User: What chemical problem does a bacterial cold-shock protein pose for a nanobody?

Advisor: Proteins of this family typically bind single-stranded nucleic acids on a small β-barrel, where exposed aromatic rings lie among charged side chains. A binder to such a surface has to cover the rings without leaving nearby polar groups stranded. All structures and outcomes here come from computation, not from experiment.

User: The target is: MAERETGTVKWFNAGKGYGFIERDNGEGDVFVHYSAINGAGFKTLDEGQRVEFDVVESDKGPQAQDVEALGESVTSFSTGPEDSEEIFSDDTDSVF

The starting nanobody is: EVQLVESGGGLVQAGGSLRLSCVASGITIEDNAVAWYRQPPGNERDWVATIYGTTRNYADSVKGRFTVSRDNAKNTLYLQMNSLEPEDTATYYCWDFDYEIWGQGTLVTVSS

Numbering is sequential along each chain, with no antibody scheme. What does Arg56→Asn + Asn57→Tyr do in the binder's CDR2?

Advisor: It is predicted to be harmful. The pair removes a positive charge and adds a ring, but neither the starting design nor the variant docks convincingly, so contacts cannot explain the result.

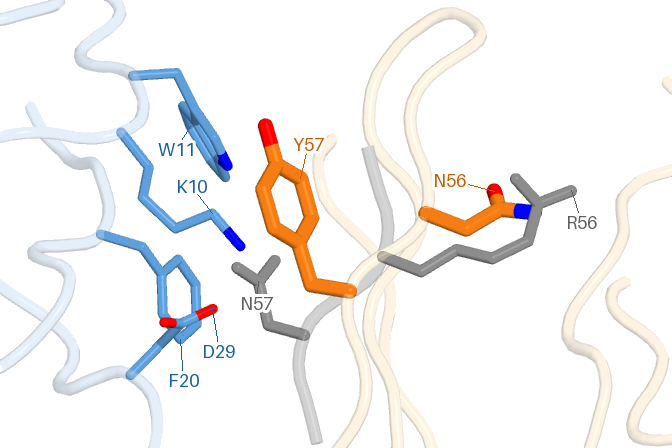
Arg56→Asn + Asn57→Tyr near target Lys10, Trp11, Phe20 and Asp29, with old side chains gray, new ones orange and target residues blue. These views use one predicted model apiece and draw its polar contacts as dashes; some don't hold up in repeat predictions, and the text doesn't count them.

User: What about Asp31→Ser + Asn32→His in CDR1, with Phe97→Arg + Asp98→Asn in CDR3?

Advisor: That underperforms in silico. The loops become more positive and lose a phenyl ring, and their placement on the target stays uncertain.

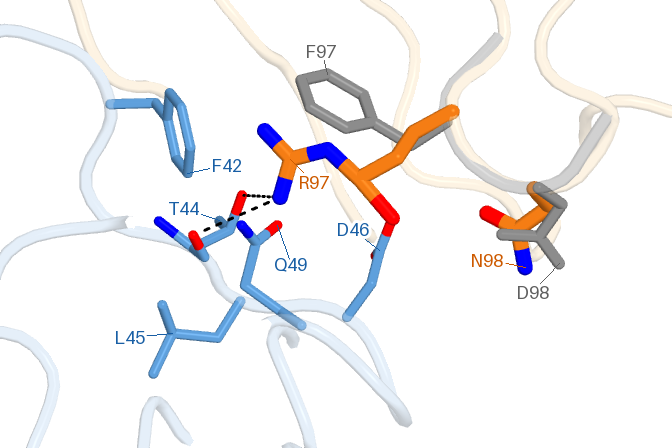
Phe97→Arg + Asp98→Asn near target Phe42, Thr44 and Asp46, with the old binder overlaid on the new pose.

User: And Ala33→Trp + Tyr52→Met + Asn57→Trp + Asp98→Trp, across all three CDRs?

Advisor: The variant comes out behind in the prediction. Tryptophans offer broad surfaces for stacking, yet no dependable binding mode emerges.

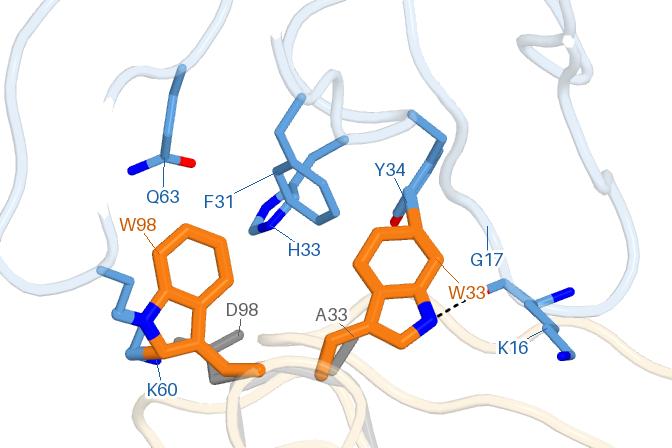
Ala33→Trp + Asp98→Trp near target Lys16, Phe31 and His33, with the old binder overlaid on the new pose.

User: How does Thr55→Ser + Arg56→Leu fare in CDR2?

Advisor: It is predicted to be neutral. The variant does settle into a pose, with binder Ser55 grazing target Trp11 and the backbone of Leu56 hydrogen-bonding to target Lys10. That brings no clear gain, so the starting design remains the parent sequence.

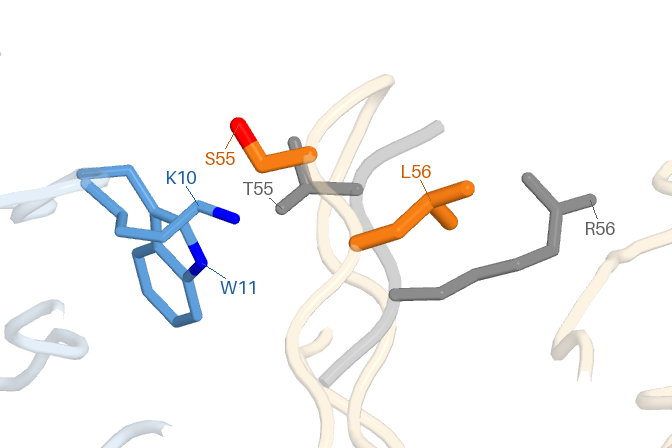
Thr55→Ser + Arg56→Leu beside target Lys10 and Trp11.

User: What happens with Ala33→Tyr + Tyr52→Trp + Asn57→Trp + Phe97→Tyr?

Advisor: This is expected to be a weaker binder. Every new side chain is aromatic, but the complex remains ill-defined, and no single mutation can be blamed.

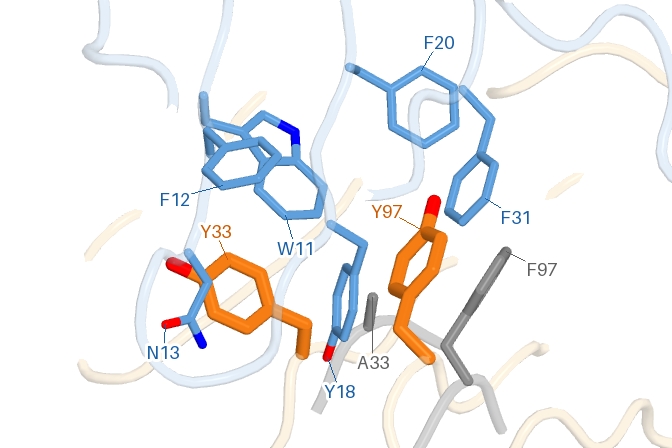
Ala33→Tyr + Phe97→Tyr near target Trp11, Tyr18, Phe20 and Phe31.

User: And Thr50→Met + Arg56→Gln + Tyr58→Trp in CDR2, plus Asp98→Gly?

Advisor: The set is predicted to be deleterious. It removes charges of both signs and adds nonpolar bulk, with no reliable contacts to show which matters.

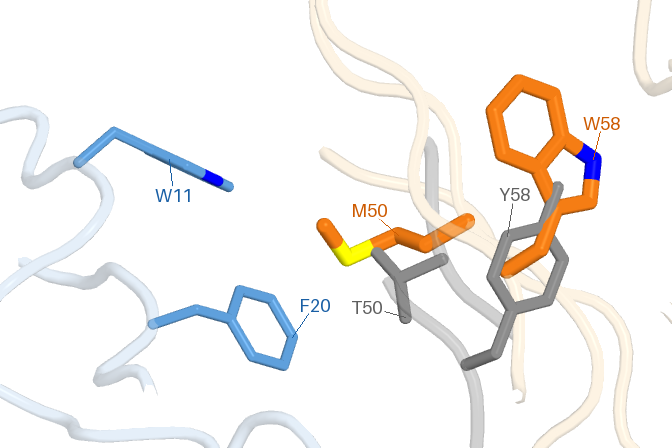
Thr50→Met + Tyr58→Trp near target Trp11 and Phe20.

User: What does Gly53→Arg in CDR2 do together with Phe97→Tyr in CDR3?

Advisor: It outperforms the starting design in silico and becomes the parent sequence. The binder now has a defined pose, in which Tyr97 rests against target Tyr18 and Phe31, while Arg53 just brushes target Asn13. Tyrosine keeps a ring for packing and adds a polar tip suited to a partly exposed site. Still, Tyr97 also appears in an earlier losing set, and neither mutation is tested alone.

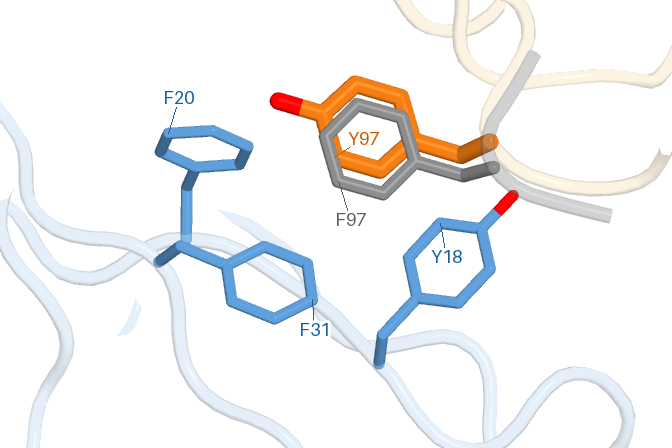
Phe97→Tyr beside target Tyr18, Phe20 and Phe31.

User: From that parent sequence, what about Tyr52→Glu + Asp98→Tyr?

Advisor: It is predicted to be very harmful. In the parent sequence, Tyr52 lies against target Trp11 and Lys16 and hydrogen-bonds to Asn13. Binder Asp98 forms a salt bridge with target Lys16 and a hydrogen bond with Tyr18. The variant has no settled pose, plausibly because glutamate cannot replace the ring's packing and tyrosine cannot supply the charge.

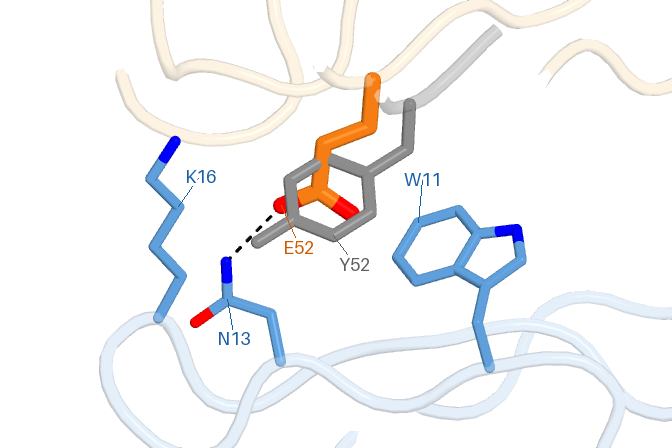
Tyr52→Glu near target Trp11, Asn13 and Lys16.

User: How about Asp31→Glu + Asn57→Gln, each longer by a methylene?

Advisor: The pair comes out behind in the prediction. The parent's Asp31 hydrogen-bonds through its backbone to target Lys16, while Asn57 hydrogen-bonds to target Trp11 and sits against Phe20 and Asp29. The functional groups are preserved, yet the docking becomes uncertain, and the contacts do not say which mutation is responsible.

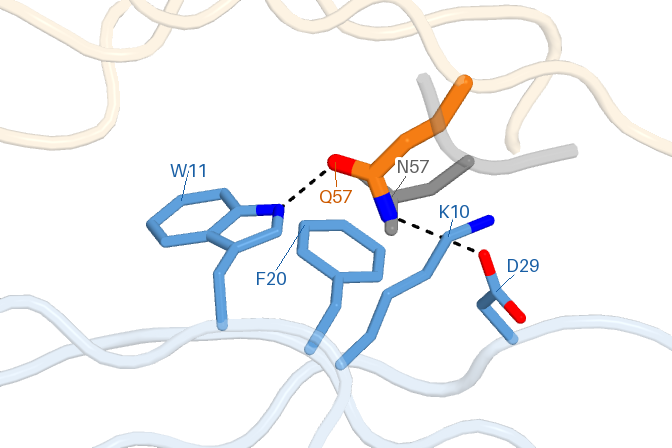
Asn57→Gln near target Lys10, Trp11, Phe20 and Asp29.

User: And Ala33→Val + Asn57→Gly + Tyr58→Trp?

Advisor: That is expected to be a much weaker binder. The parent's Ala33 nestles against target Trp11 and Tyr18, and Tyr58 makes a main-chain hydrogen bond with target Asp29. The variant cannot be placed reliably. Glycine gives up the side-chain contacts of Asn57, and valine's branching close to the backbone may fit poorly beside the rings.

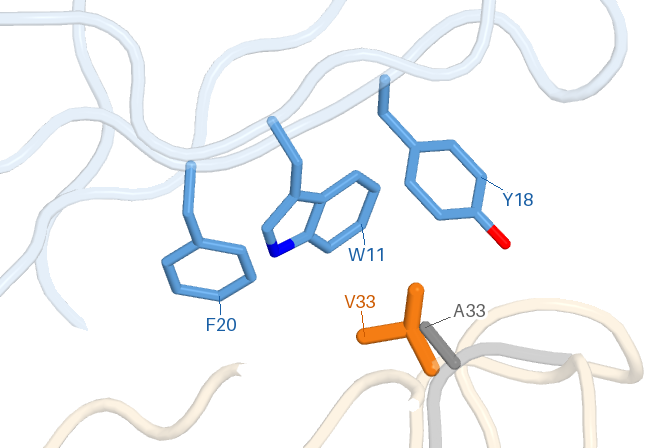
Ala33→Val near target Trp11, Tyr18 and Phe20.

User: What comes of Asp31→Tyr + Tyr52→Phe + Tyr97→Val + Asp98→Tyr?

Advisor: It underperforms badly in silico, and the pose dissolves. The binder loses the hydroxyl that could reach target Asn13, the ring that meets target Tyr18 and Phe31, and the acids near target Lys16. Any of these losses could contribute.

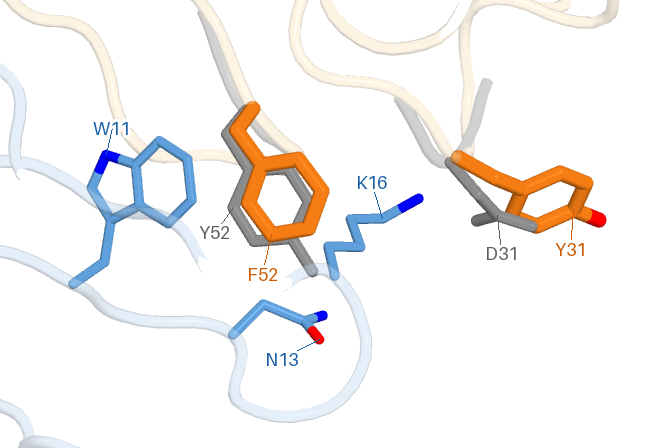
Tyr52→Phe + Asp31→Tyr near target Trp11, Asn13 and Lys16, with the variant overlaid on the earlier pose.

User: And Asn32→Leu + Asn57→Val + Tyr58→Thr, with Trp95→Glu at the base of CDR3?

Advisor: This round is predicted to be harmful, leaving no trustworthy pose. The parent's Asn32 only skims the target, but Trp95 leans on target Lys60. Glutamate might pair with that lysine, though it offers little surface for its hydrocarbon stem, and Val57 lacks the amide that bonds to target Trp11.

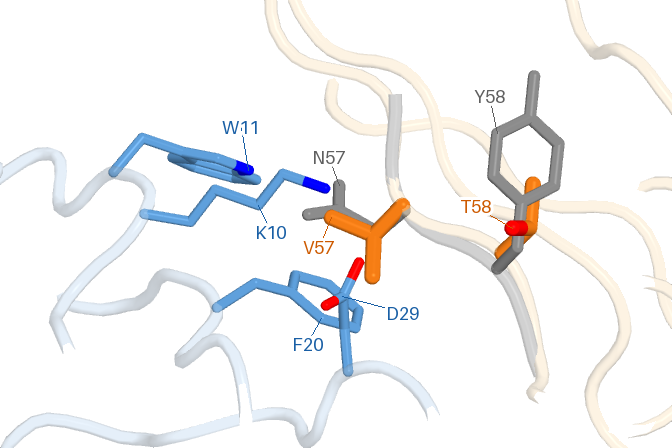
Asn57→Val + Tyr58→Thr near target Trp11, Phe20 and Asp29, with the variant overlaid on the earlier pose.

User: What about Thr50→Ala + Tyr58→His + Asp98→Glu?

Advisor: It comes out far behind in the prediction, with the binding mode unresolved. Alanine trims the threonine that touches target Phe20. Glu98 keeps the charge, but its extra length may misalign it with target Lys16 and Tyr18, although the other mutations cloud that reading.

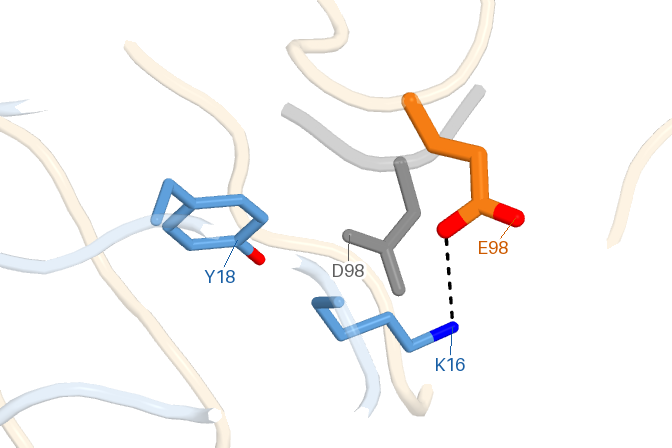
Asp98→Glu near target Lys16 and Tyr18.

User: And Asn32→Gly + Thr50→Arg + Asp98→Ile?

Advisor: The combination is predicted to be strongly deleterious, and again no pose holds. Isoleucine can make neither the salt bridge to target Lys16 nor the hydrogen bond to Tyr18. Arginine also puts a long, charged side chain where a small one meets target Phe20.

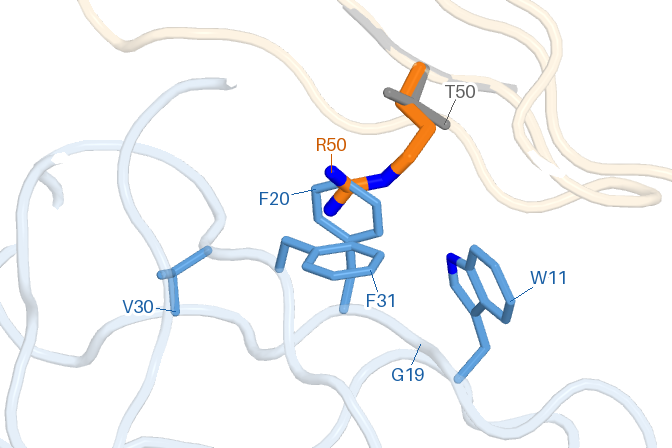
Thr50→Arg near target Trp11, Phe20 and Phe31, with the variant overlaid on the earlier pose.

User: What does Ala33→Leu + Thr55→Ser + Asn57→Gln do?

Advisor: It is expected to be a much stronger binder and becomes the parent sequence. The pose shifts. Leu33 keeps alanine's backbone hydrogen bond to target Tyr18 and now lies against Tyr18, Phe20 and Phe31, as suits a larger aliphatic group. Where Thr55 rests on target Lys10 and Trp11, Ser55 hydrogen-bonds to Trp11 and Asp29. Gln57 stays on target Phe20 and reaches the backbone of Asp29 and Pro62.

Binder Asn32 also gains a hydrogen bond to target Lys16. In the framework, Tyr37 leaves target Lys60, and Trp47 moves from target Phe20 and Asp29 to Lys60 and Gly61. Ser55 and Gln57 appear in earlier variants without a gain, so the benefit may depend on Leu33 or on the combination.

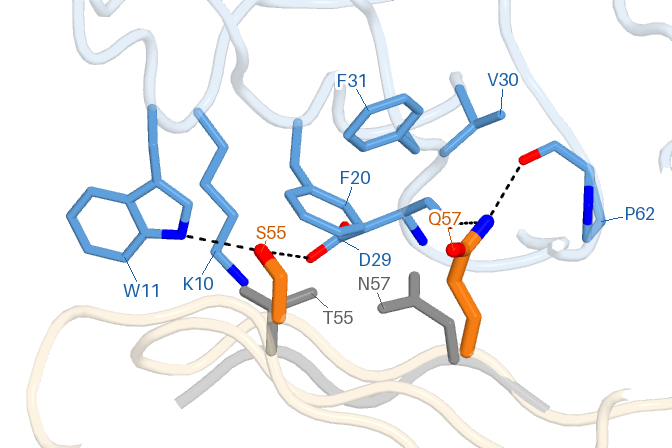
Asn57→Gln + Thr55→Ser near target Trp11, Phe20, Asp29 and Pro62, with the old binder overlaid on the new pose.

User: How does Asn32→His + Arg56→Leu + Gln57→Met + Glu100→Asp compare?

Advisor: It is predicted to be beneficial, and all four mutations pass into the parent sequence. Met57 trades glutamine's hydrogen bonds for packing across target Phe20, Asp29, Val30, Phe31 and Pro62. A flexible nonpolar chain suits this largely hydrophobic patch, making it the likeliest contributor, though it is not isolated. His32 gives up the hydrogen bond to target Lys16, position 56 only grazes target Asp29 either way, and position 100 makes no lasting contact.

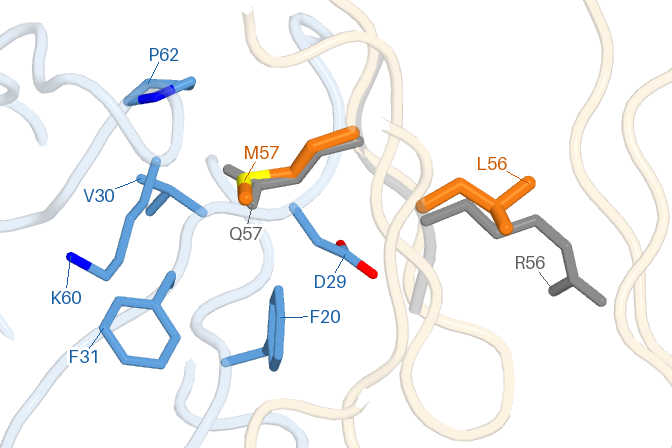
Gln57→Met + Arg56→Leu near target Phe20, Asp29, Val30, Phe31 and Pro62.

User: And Leu33→Val + Arg53→Ser + Leu56→Tyr + Asp98→Glu?

Advisor: The variant underperforms by a wide margin in silico and has no clear docking position. Valine has less reach than leucine toward the target's rings, and serine removes the long arginine chain that now lies on target Trp11. Glu98 again alters the geometry at target Lys16 and Tyr18. These effects cannot be separated.

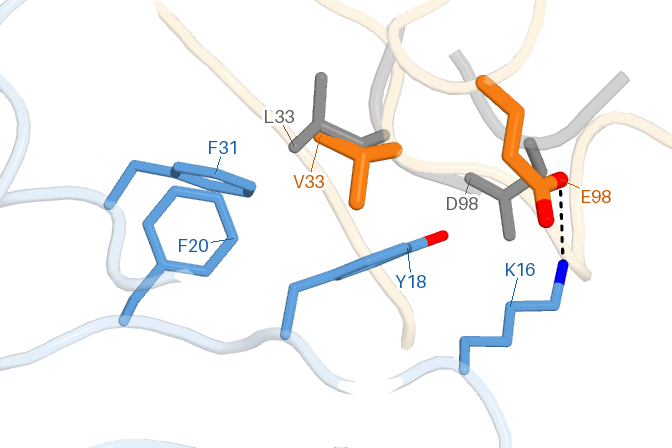
Leu33→Val + Asp98→Glu near target Lys16, Tyr18, Phe20 and Phe31.

User: What about Thr50→Arg + Ser55→Tyr in CDR2?

Advisor: It is predicted to be very harmful. Arg50 packs against target Phe20, which threonine only skims. Tyr55 spreads over target Lys10, Trp11 and Phe20, keeping the hydrogen bond to Asp29 but losing the one to Trp11. Binder Tyr37 and Tyr52 gain hydrogen bonds to target Lys60 and Asn13, respectively. However, Tyr52 lifts off target Tyr18 and Phe20, and Arg53 leaves Trp11, which suggests that the added bulk displaces useful packing.

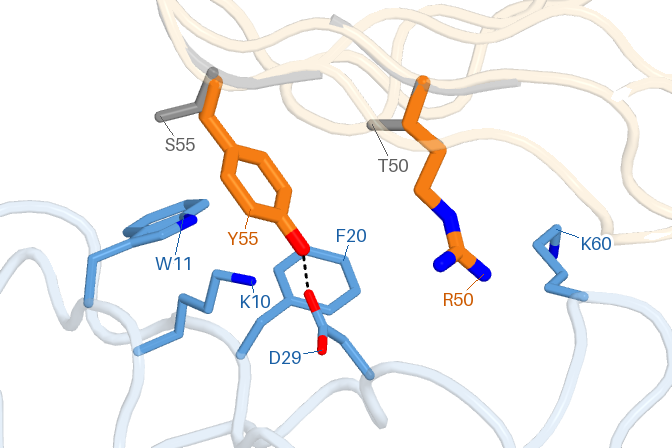
Ser55→Tyr + Thr50→Arg near target Lys10, Trp11, Phe20 and Asp29, with the old binder overlaid on the new pose.

User: Which design is best overall?

Advisor: It carries Asn32→His + Ala33→Leu + Gly53→Arg + Thr55→Ser + Arg56→Leu + Asn57→Met + Phe97→Tyr + Glu100→Asp. It comes out far ahead of the start in the prediction, though confidence in its interface is only moderate.

Its sequence is: EVQLVESGGGLVQAGGSLRLSCVASGITIEDHLVAWYRQPPGNERDWVATIYRTSLMYADSVKGRFTVSRDNAKNTLYLQMNSLEPEDTATYYCWDYDYDIWGQGTLVTVSS

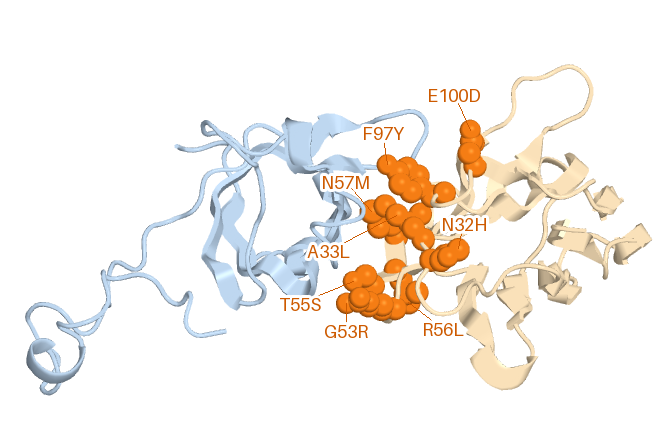
The final complex, with the target pale blue, the binder pale orange and side chains that differ from the start as orange spheres.

User: So what does this target want from a binder?

Advisor: The predictions favor covering the target's Trp11, Tyr18, Phe20 and Phe31 with a mix of aliphatic and aromatic side chains. On the binder, that means leucine at 33, flexible methionine at 57, tyrosines at 52 and 97, and a long side chain such as arginine at 53. Binder Trp47 and Trp95 support this by resting on the target loop around Lys60.

Around the rings, the predictions favor short polar groups. Binder Asp31 and Asp98 form salt bridges with target Lys16, and Asp98 also hydrogen-bonds to Tyr18. Binder Ser55 bonds to target Trp11 and Asp29, Thr54 to Lys10, and Tyr37 to the backbone of Asp59.

The predictions disfavor variants that replace binder Asp98, even with glutamate, or that replace Tyr52, put valine at 33, enlarge 50 and 55 together, or add large aromatics wholesale. Because these mutations always come in groups, the evidence against any single one remains indirect.